The target is 2-amino-4-hydroxy-6-hydroxymethyldihydropteridine pyrophosphokinase from Prevotellaceae.

Target sequence: MSKKRQLILALGTNHHRQENMRLAQAHLHDLLRDIEFSSSALTAAIGEFPGTYLNCVGRATTSLMLCELQTKFKAIEASCGDSREKREAGCIEMDIDILKYGEERLHEADWDRAYIQRLLIELYSR

Starting nanobody, numbered sequentially along the chain: QVQLVETGGGLVQPGGSLRLSCTASGFTSSSNITTWYRQAPGKQRELVAVISSSGDITNYTDSVRGRFTISRDNTKNMVYLQMNSLKPEDTAVYYCNVLLSDSWGQGTQVTVSS

Predicted starting complex, target first:
Amino acid sequence: MSKKRQLILALGTNHHRQENMRLAQAHLHDLLRDIEFSSSALTAAIGEFPGTYLNCVGRATTSLMLCELQTKFKAIEASCGDSREKREAGCIEMDIDILKYGEERLHEADWDRAYIQRLLIELYSR
Amino acid sequence: QVQLVETGGGLVQPGGSLRLSCTASGFTSSSNITTWYRQAPGKQRELVAVISSSGDITNYTDSVRGRFTISRDNTKNMVYLQMNSLKPEDTAVYYCNVLLSDSWGQGTQVTVSS
């Protein structure tokens, strides 16, 4: 029998933002049937790439292993138009990060970001 | 591993007030979204209030909005729940926890009764 693990995702895009967020969420629903997303929020860029990002967080459960999820998320990013060349030019069509997999936190610095906490609080206060 | 301990429960009359405290012991991780939950007899545990690690962002379940206030003092590693205008339906064991933690303390009993 497959173990179900808690999964928390962060999605971000600075290019074709509304369309790419919609496409990524649709693909994630196909992969993770129980996924629920926060509202989407605009933020200023963090790090070296300028621009405004549209962000959301999602919660789901999964029996997939972490490496399988990472492979599938890369495919979803690519379906939104993501490529190495575009990222090098500062264009983030879609970025899907795993913040929590089972009992482990990943991307720990992101957990401190105010917009991440706002979206998580929104999602878990329903 | 952080241990969270709930205190401040008791017996109060309807309309009364209580202040619950959530005290950390041991090492704290850098950033913790902290929640108050409650569980009444025969019911599932439900979220009551949540506060961001800095204290700037809060939210509440609808049944307590306007009556309960969550706050924190990060210099003391304390999180509080001020409960005003208490009603019999607020009777429950109250728990504090880090968001998404599976580890639960003993809780503190709040009983609102004439």

All structures and effects on binding are computed predictions, not measurements.

The first mutant combines S52E, V98L and L100P. In the starting nanobody, our initial template, Ser52 rests on target Gln117, Val98 grazes target Arg105, and Leu100 lies against target Ile8, Lys100, Trp111 and Tyr124. In this binder, the substitutions sharply reduce predicted binding. No reliable complex emerges; proline may distort CDR3, but its effect cannot be separated from the others.

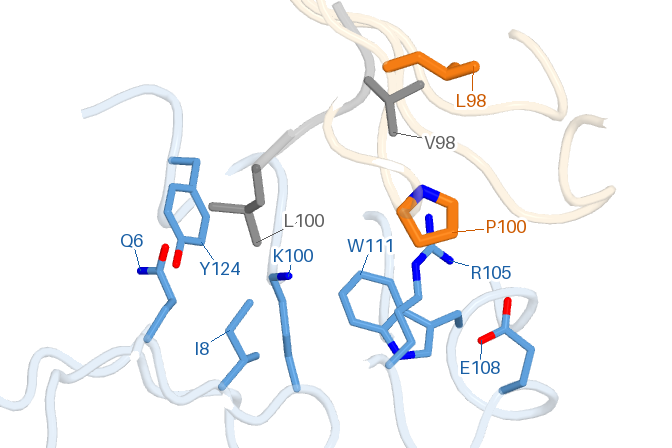
L100P and V98L laid onto the template's pose near target Ile8, Arg105, Trp111 and Tyr124, with old side chains gray, new ones orange and target residues blue. The close-ups each come from a single predicted structure, whose polar contacts are dashed; the text counts only contacts that most of the models share.

S31K, S53H and L100F replace that same leucine and two serines that hydrogen-bond to target Gln117, with Ser31 also bonding to target Arg105. Together they are expected to weaken binding greatly. Lys31 forms a salt bridge with target Asp112 and Phe100 additionally reaches target Gln6 and Leu120, but only backbone hydrogen bonds to Gln117 remain. Lost polar contacts or ring crowding may outweigh the gains.

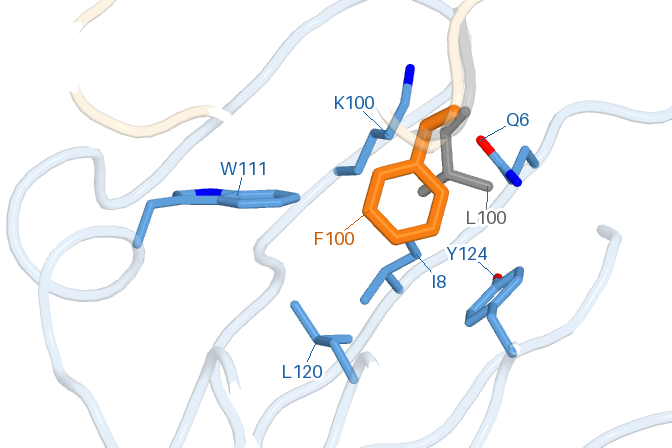
L100F among target Gln6, Ile8, Lys100, Trp111, Leu120 and Tyr124.

S29F, N32Y and L100A alter Leu100 again, along with two CDR1 residues that have no stable target contact. The resulting binder is predicted to grip the target far more firmly. Tyr32 now lies against target Arg105, Phe29 finds no lasting partner, and Ala100 keeps the leucine's contacts except Trp111. Binder Leu47, Leu99 and Ser101 gain contacts with target Ser125, Leu120 and Glu103, respectively. The small alanine may let CDR3 settle while tyrosine offers arginine a flat surface, although no single substitution can take the credit. This mutant becomes the template.

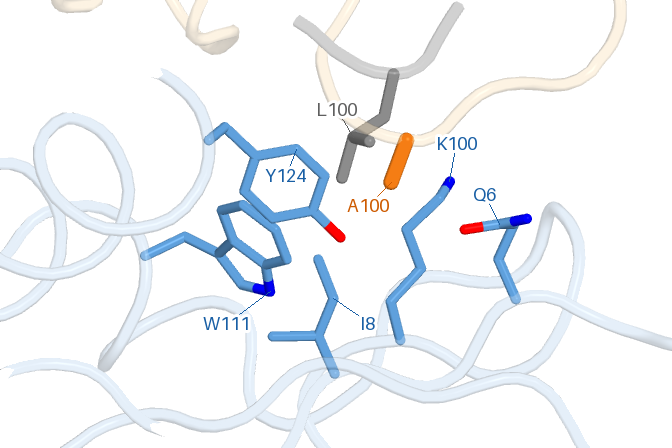
L100A beside target Ile8, Lys100, Trp111 and Tyr124.

Next come I57P, S101T and D102E. Binder Ile57 touches target Arg118 and Ile121, while Ser101 and Asp102 hydrogen-bond to target Glu103. Relative to the template, computed binding deteriorates severely. The mutant cannot be placed with confidence, perhaps because proline disturbs the CDR2 backbone.

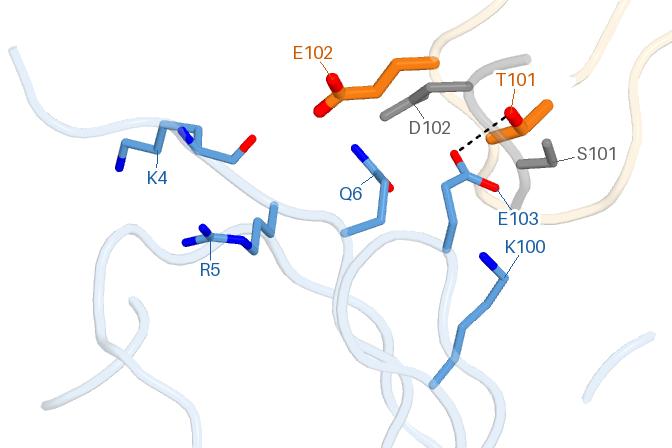
D102E and S101T near target Gln6, Lys100 and Glu103.

I57W, A100T and S103Y change Ile57, which meets target Arg118 and Ile121; Ala100, which meets target Ile8, Lys100 and Tyr124; and Ser103, which brushes target Glu103. Our calculations indicate that they strongly disfavor complex formation. No dependable binding mode is found. All three side chains grow, so crowding is plausible.

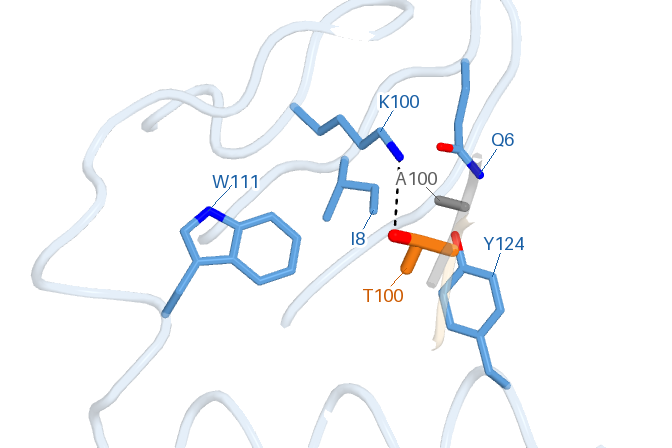
A100T near target Ile8, Lys100, Trp111 and Tyr124.

I33N, L99Y and A100E involve that alanine and two other nonpolar binder residues: Ile33, on target Gln117 and Leu120, and Leu99, on target Leu120 and Tyr124. In this binder, they greatly reduce predicted binding. The complex is too uncertain to interpret, though polar groups probably suit this largely hydrophobic patch poorly.

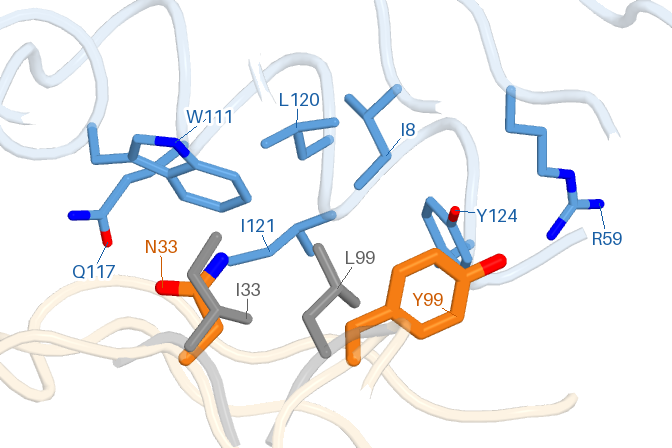
L99Y and I33N laid onto the template's pose near target Gln117, Leu120, Ile121 and Tyr124.

S31Y, I33T and A100I revisit Ile33 and Ala100 and add Ser31, which has a backbone hydrogen bond with target Arg105. They are expected to weaken binding substantially. With no trustworthy arrangement to inspect, lost nonpolar surface at 33 and extra bulk at 31 and 100 remain only possible causes.

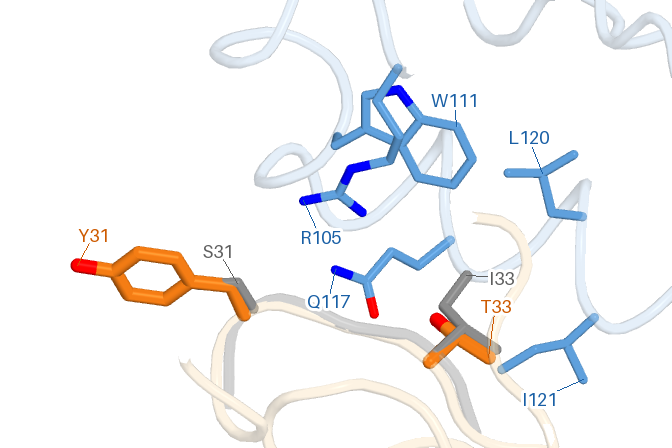
I33T and S31Y laid onto the template's pose near target Arg105, Gln117 and Leu120.

S31T, I57E and S101G replace the serines bonded to target Arg105 and Glu103 and the isoleucine covering target Arg118 and Ile121. This yields a binder predicted to grip less firmly than the template. Thr31 keeps the backbone bond, and Glu57 forms a salt bridge with Arg118 but leaves Ile121. Gly101 merely skims target Gln6, and both it and binder Asp102 lack the former bonds to Glu103. The new charge pair apparently cannot repay these losses.

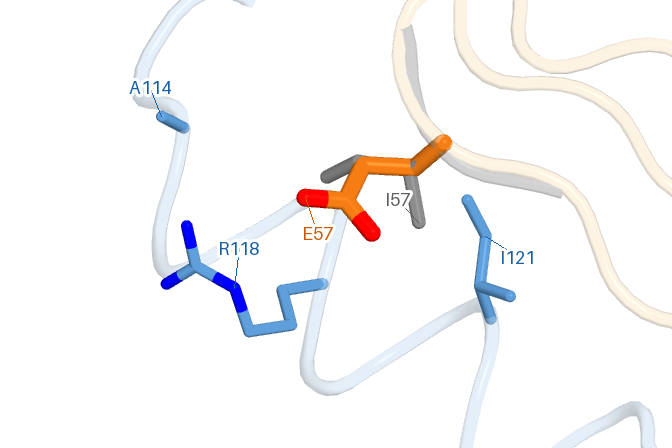
I57E beside target Ala114, Arg118 and Ile121.

S53E alone changes a CDR2 serine hydrogen-bonded to target Gln117. Relative to the template, modelled binding deteriorates. Glu53 preserves the bonding and also leans on Gln117, but it sits near target Asp112. Repulsion between the two negative charges is the likely cost.

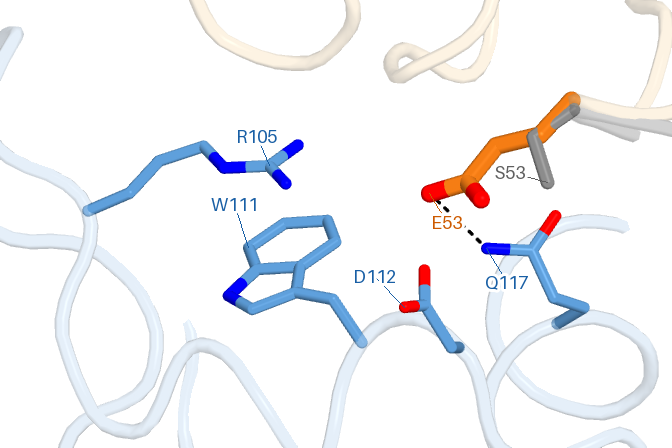
S53E near target Arg105, Trp111, Asp112 and Gln117.

D56G removes a CDR2 side chain with no consistent target partner. Our calculations indicate that it is roughly neutral toward complex formation. Gly56 has no partner either, suggesting that the aspartate contributes little. The template retains Asp56.

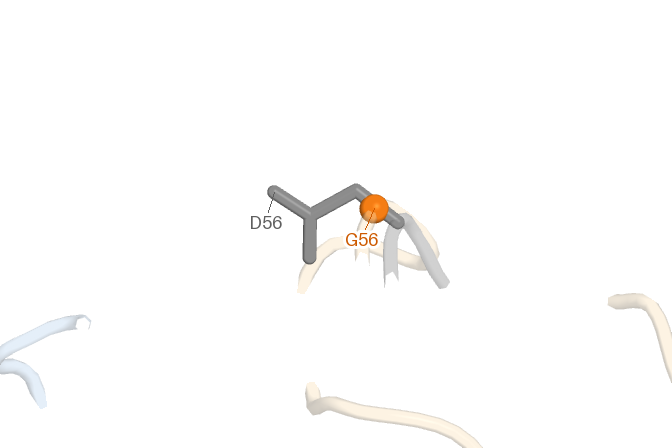
D56G, with no target residue close enough to draw.

T58V, L99D and S101D affect Thr58, which has no regular contact; Leu99, on target Leu120 and Tyr124; and Ser101, bonded to target Glu103. In this binder, they sharply reduce computed binding. Asp99 and Asp101 form salt bridges with target Arg105 and Lys100, respectively. However, the leucine's packing disappears and Asp101 approaches the negative Glu103, which together may outweigh the new bridges.

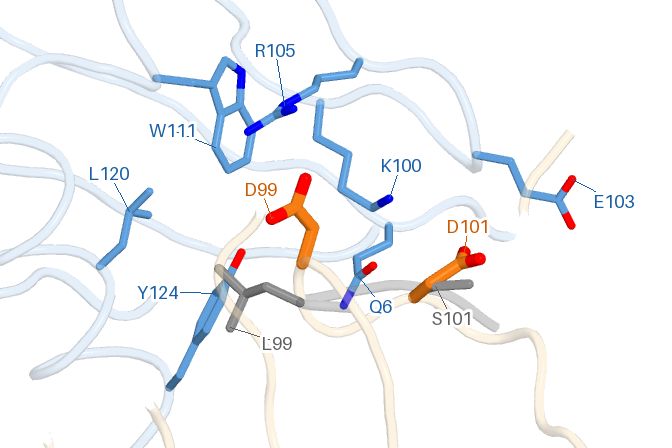
L99D and S101D near target Lys100, Glu103, Arg105, Leu120 and Tyr124.

I33P replaces the CDR1 isoleucine lying on target Gln117 and Leu120. It is expected to weaken binding greatly. Pro33 touches target Gln117 and Ile121 but not Leu120, and the binder's hydrogen bonds from Ser31, Ser101 and Asp102 vanish, although new backbone bonds form elsewhere. The rigid proline probably shifts how both CDR1 and CDR3 sit.

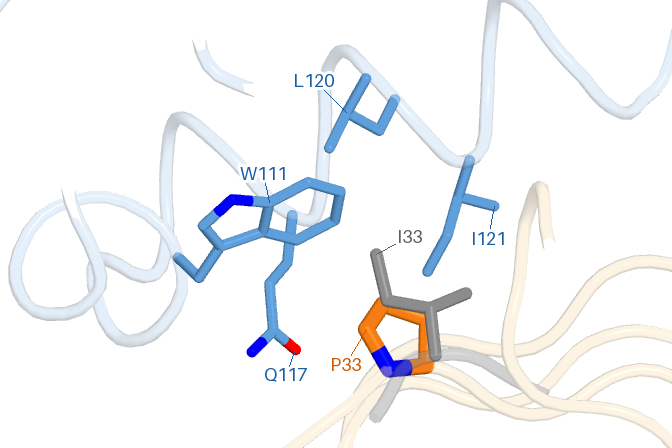
I33P beside target Trp111, Gln117, Leu120 and Ile121.

A100Y changes only the alanine facing target Ile8, Lys100 and Tyr124. The resulting binder is predicted to hold the target much less firmly. Tyr100 reaches target Trp111 and hydrogen-bonds to target Arg105, but leaves Ile8. Meanwhile, binder Asn59 loses target Ser125, and Ser101 loses its bond to target Glu103. The large ring seems to gain local contacts by displacing others.

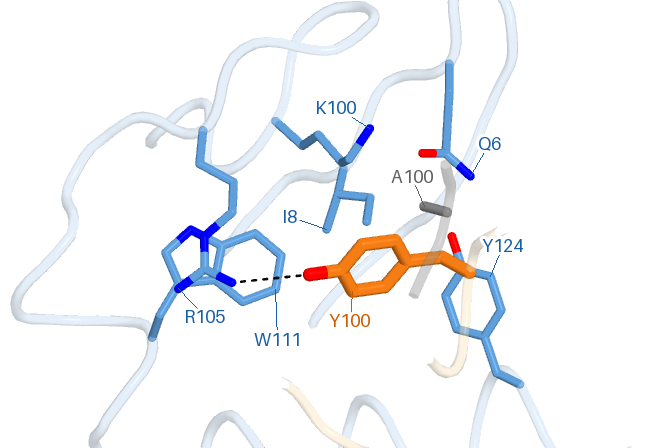
A100Y among target Ile8, Lys100, Arg105, Trp111 and Tyr124.

T34M alters a CDR1 residue with no persistent target contact. Relative to the template, predicted binding improves. Met34 makes no such contact either, and the only addition is binder Asp102 resting against target Gln6. The contacts do not readily explain the gain; methionine may support the loops through internal packing. This mutant becomes the template.

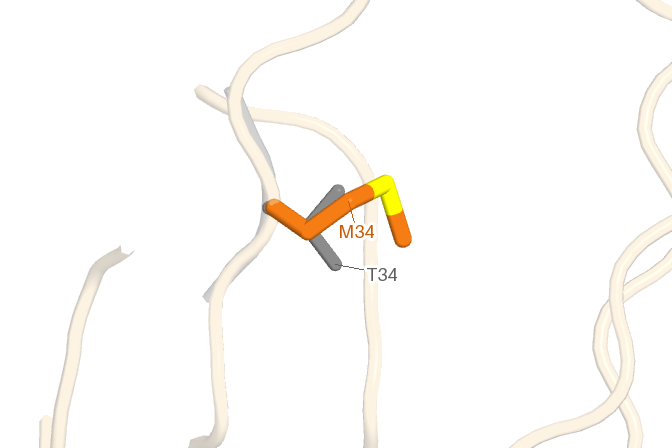
T34M, with no target residue near enough to show.

S31Y, Y32D and S101T replace two binder residues that engage target Arg105 and the serine bonded to target Glu103. Our calculations indicate that they strongly disfavor complex formation. Tyr31 meets target Asp112 and Asp32 forms a salt bridge with Arg105, but Thr101 makes only glancing contacts, and CDR3 loses interactions with target Gln6, Ile8 and Glu103. A loosened CDR3 may account for the decline.

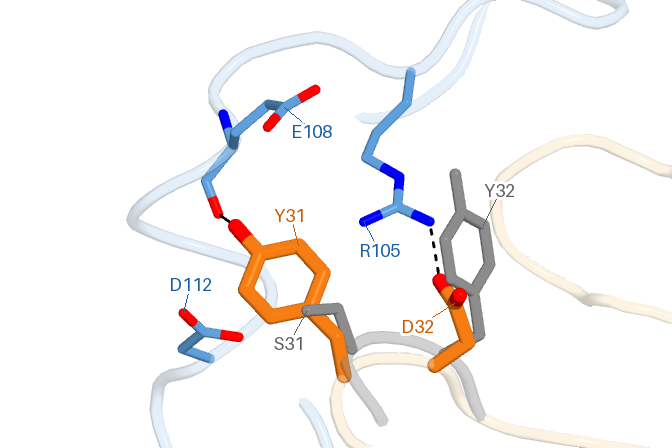
S31Y and Y32D near target Arg105, Glu108 and Asp112.

Y32W exchanges the aromatic ring lying against target Arg105. In this binder, it reduces predicted binding. Trp32 keeps that contact and adds target Lys100, while binder Ser31 and Ala100 gain hydrogen bonds. These contacts do not explain the loss, though the larger ring may fit less comfortably.

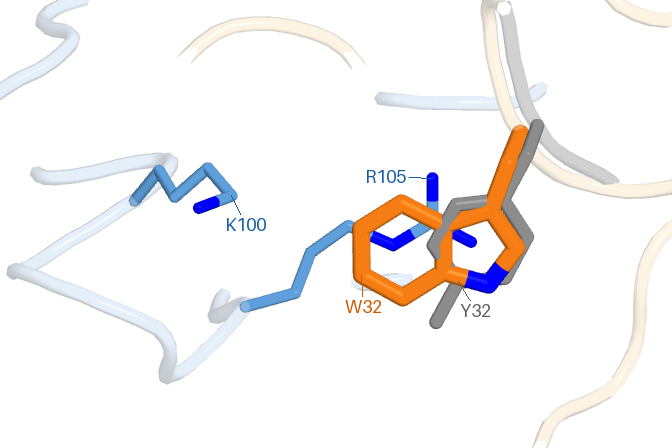
Y32W beside target Lys100 and Arg105.

L99G replaces the CDR3 leucine in contact with target Leu120 and Tyr124. It is expected to weaken binding severely, and no convincing complex is obtained. Glycine removes nonpolar surface and makes the backbone more flexible, either of which could be responsible.

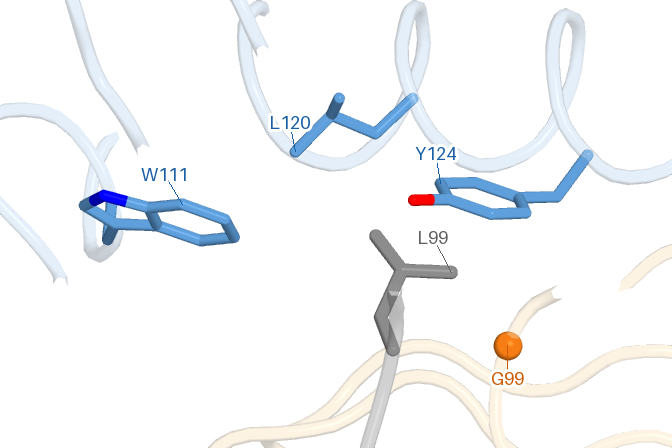
L99G near target Trp111, Leu120 and Tyr124.

A100Y is now made in the Met34 template, where the alanine still touches target Ile8, Lys100 and Tyr124. It yields a binder with a far weaker predicted grip. Tyr100 keeps all these partners and adds target Gln6, Arg105 and Trp111, yet binder Asn59, Ser101 and Asp102 each lose an interaction. Since Ile8 is retained this time, disruption of the surrounding interface is the likelier common cause.

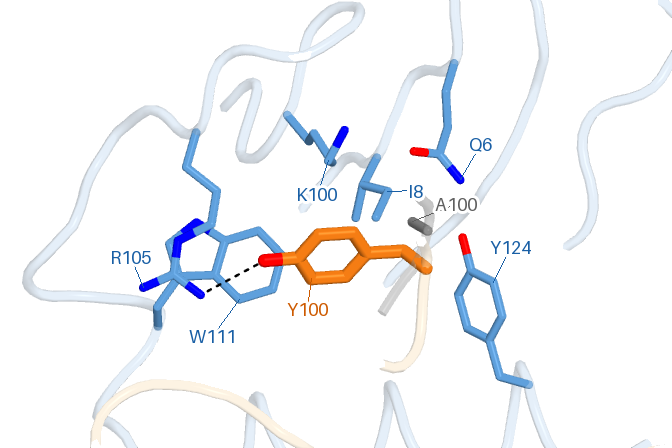
A100Y near target Gln6, Ile8, Lys100, Arg105, Trp111 and Tyr124.

F29S, Y32N and A100Y pair that substitution with a return to the starting residues at Phe29, which has no stable partner, and Tyr32, which lies on target Arg105. Relative to the template, computed binding deteriorates greatly. Ser29 hydrogen-bonds to target Arg105 and Glu108, while Asn32 scarcely reaches Arg105. Tyr100 again makes broad contacts as binder Asn59, Ser101 and Asp102 lose interactions, suggesting that smaller CDR1 residues do not relieve the strain.

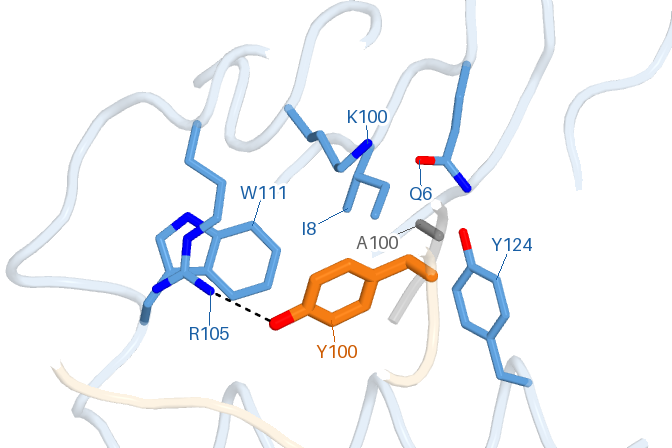
A100Y with target Gln6, Ile8, Lys100, Arg105, Trp111 and Tyr124 around it.

The best design carries S29F, N32Y, T34M and L100A. Its interface is modelled with confidence, and it is predicted to bind far better than the starting nanobody.

Final sequence: QVQLVETGGGLVQPGGSLRLSCTASGFTFSSYIMTWYRQAPGKQRELVAVISSSGDITNYTDSVRGRFTISRDNTKNMVYLQMNSLKPEDTAVYYCNVLASDSWGQGTQVTVSS

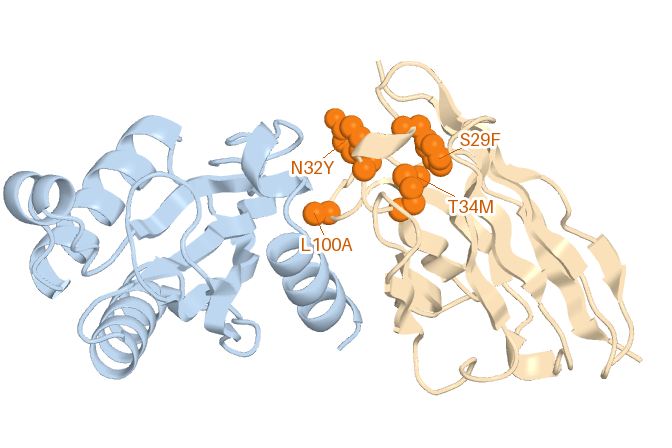
The final complex, with the target pale blue, the binder pale orange and side chains that differ from the start as orange spheres.

Against this target, the predictions favor a nonpolar core in which binder Ile33, Val50, Ile57 and Leu99 cover the target helix bearing Gln117, Arg118, Leu120, Ile121 and Tyr124. Single substitutions support keeping Ile33 and Leu99 in particular. Binder position 100, facing target Ile8, Lys100 and Tyr124, fares best with a small alanine, and position 32 prefers tyrosine to tryptophan against target Arg105. Methionine at binder position 34 appears to help indirectly, while the role of Phe29 remains unresolved.

Around this core, the predictions favor small polar residues, with binder Ser31, Ser53, Asn59 and Ser101 hydrogen-bonding to target Arg105, Gln117, Ser125 and Glu103, respectively, and binder Asp102 engaging target Gln6 and Glu103. They disfavor proline at 33, glutamate at 53, glycine at 99 and tyrosine at 100. New salt bridges and broader local contacts bring no predicted benefit in these mutants when existing packing or hydrogen bonds are given up for them.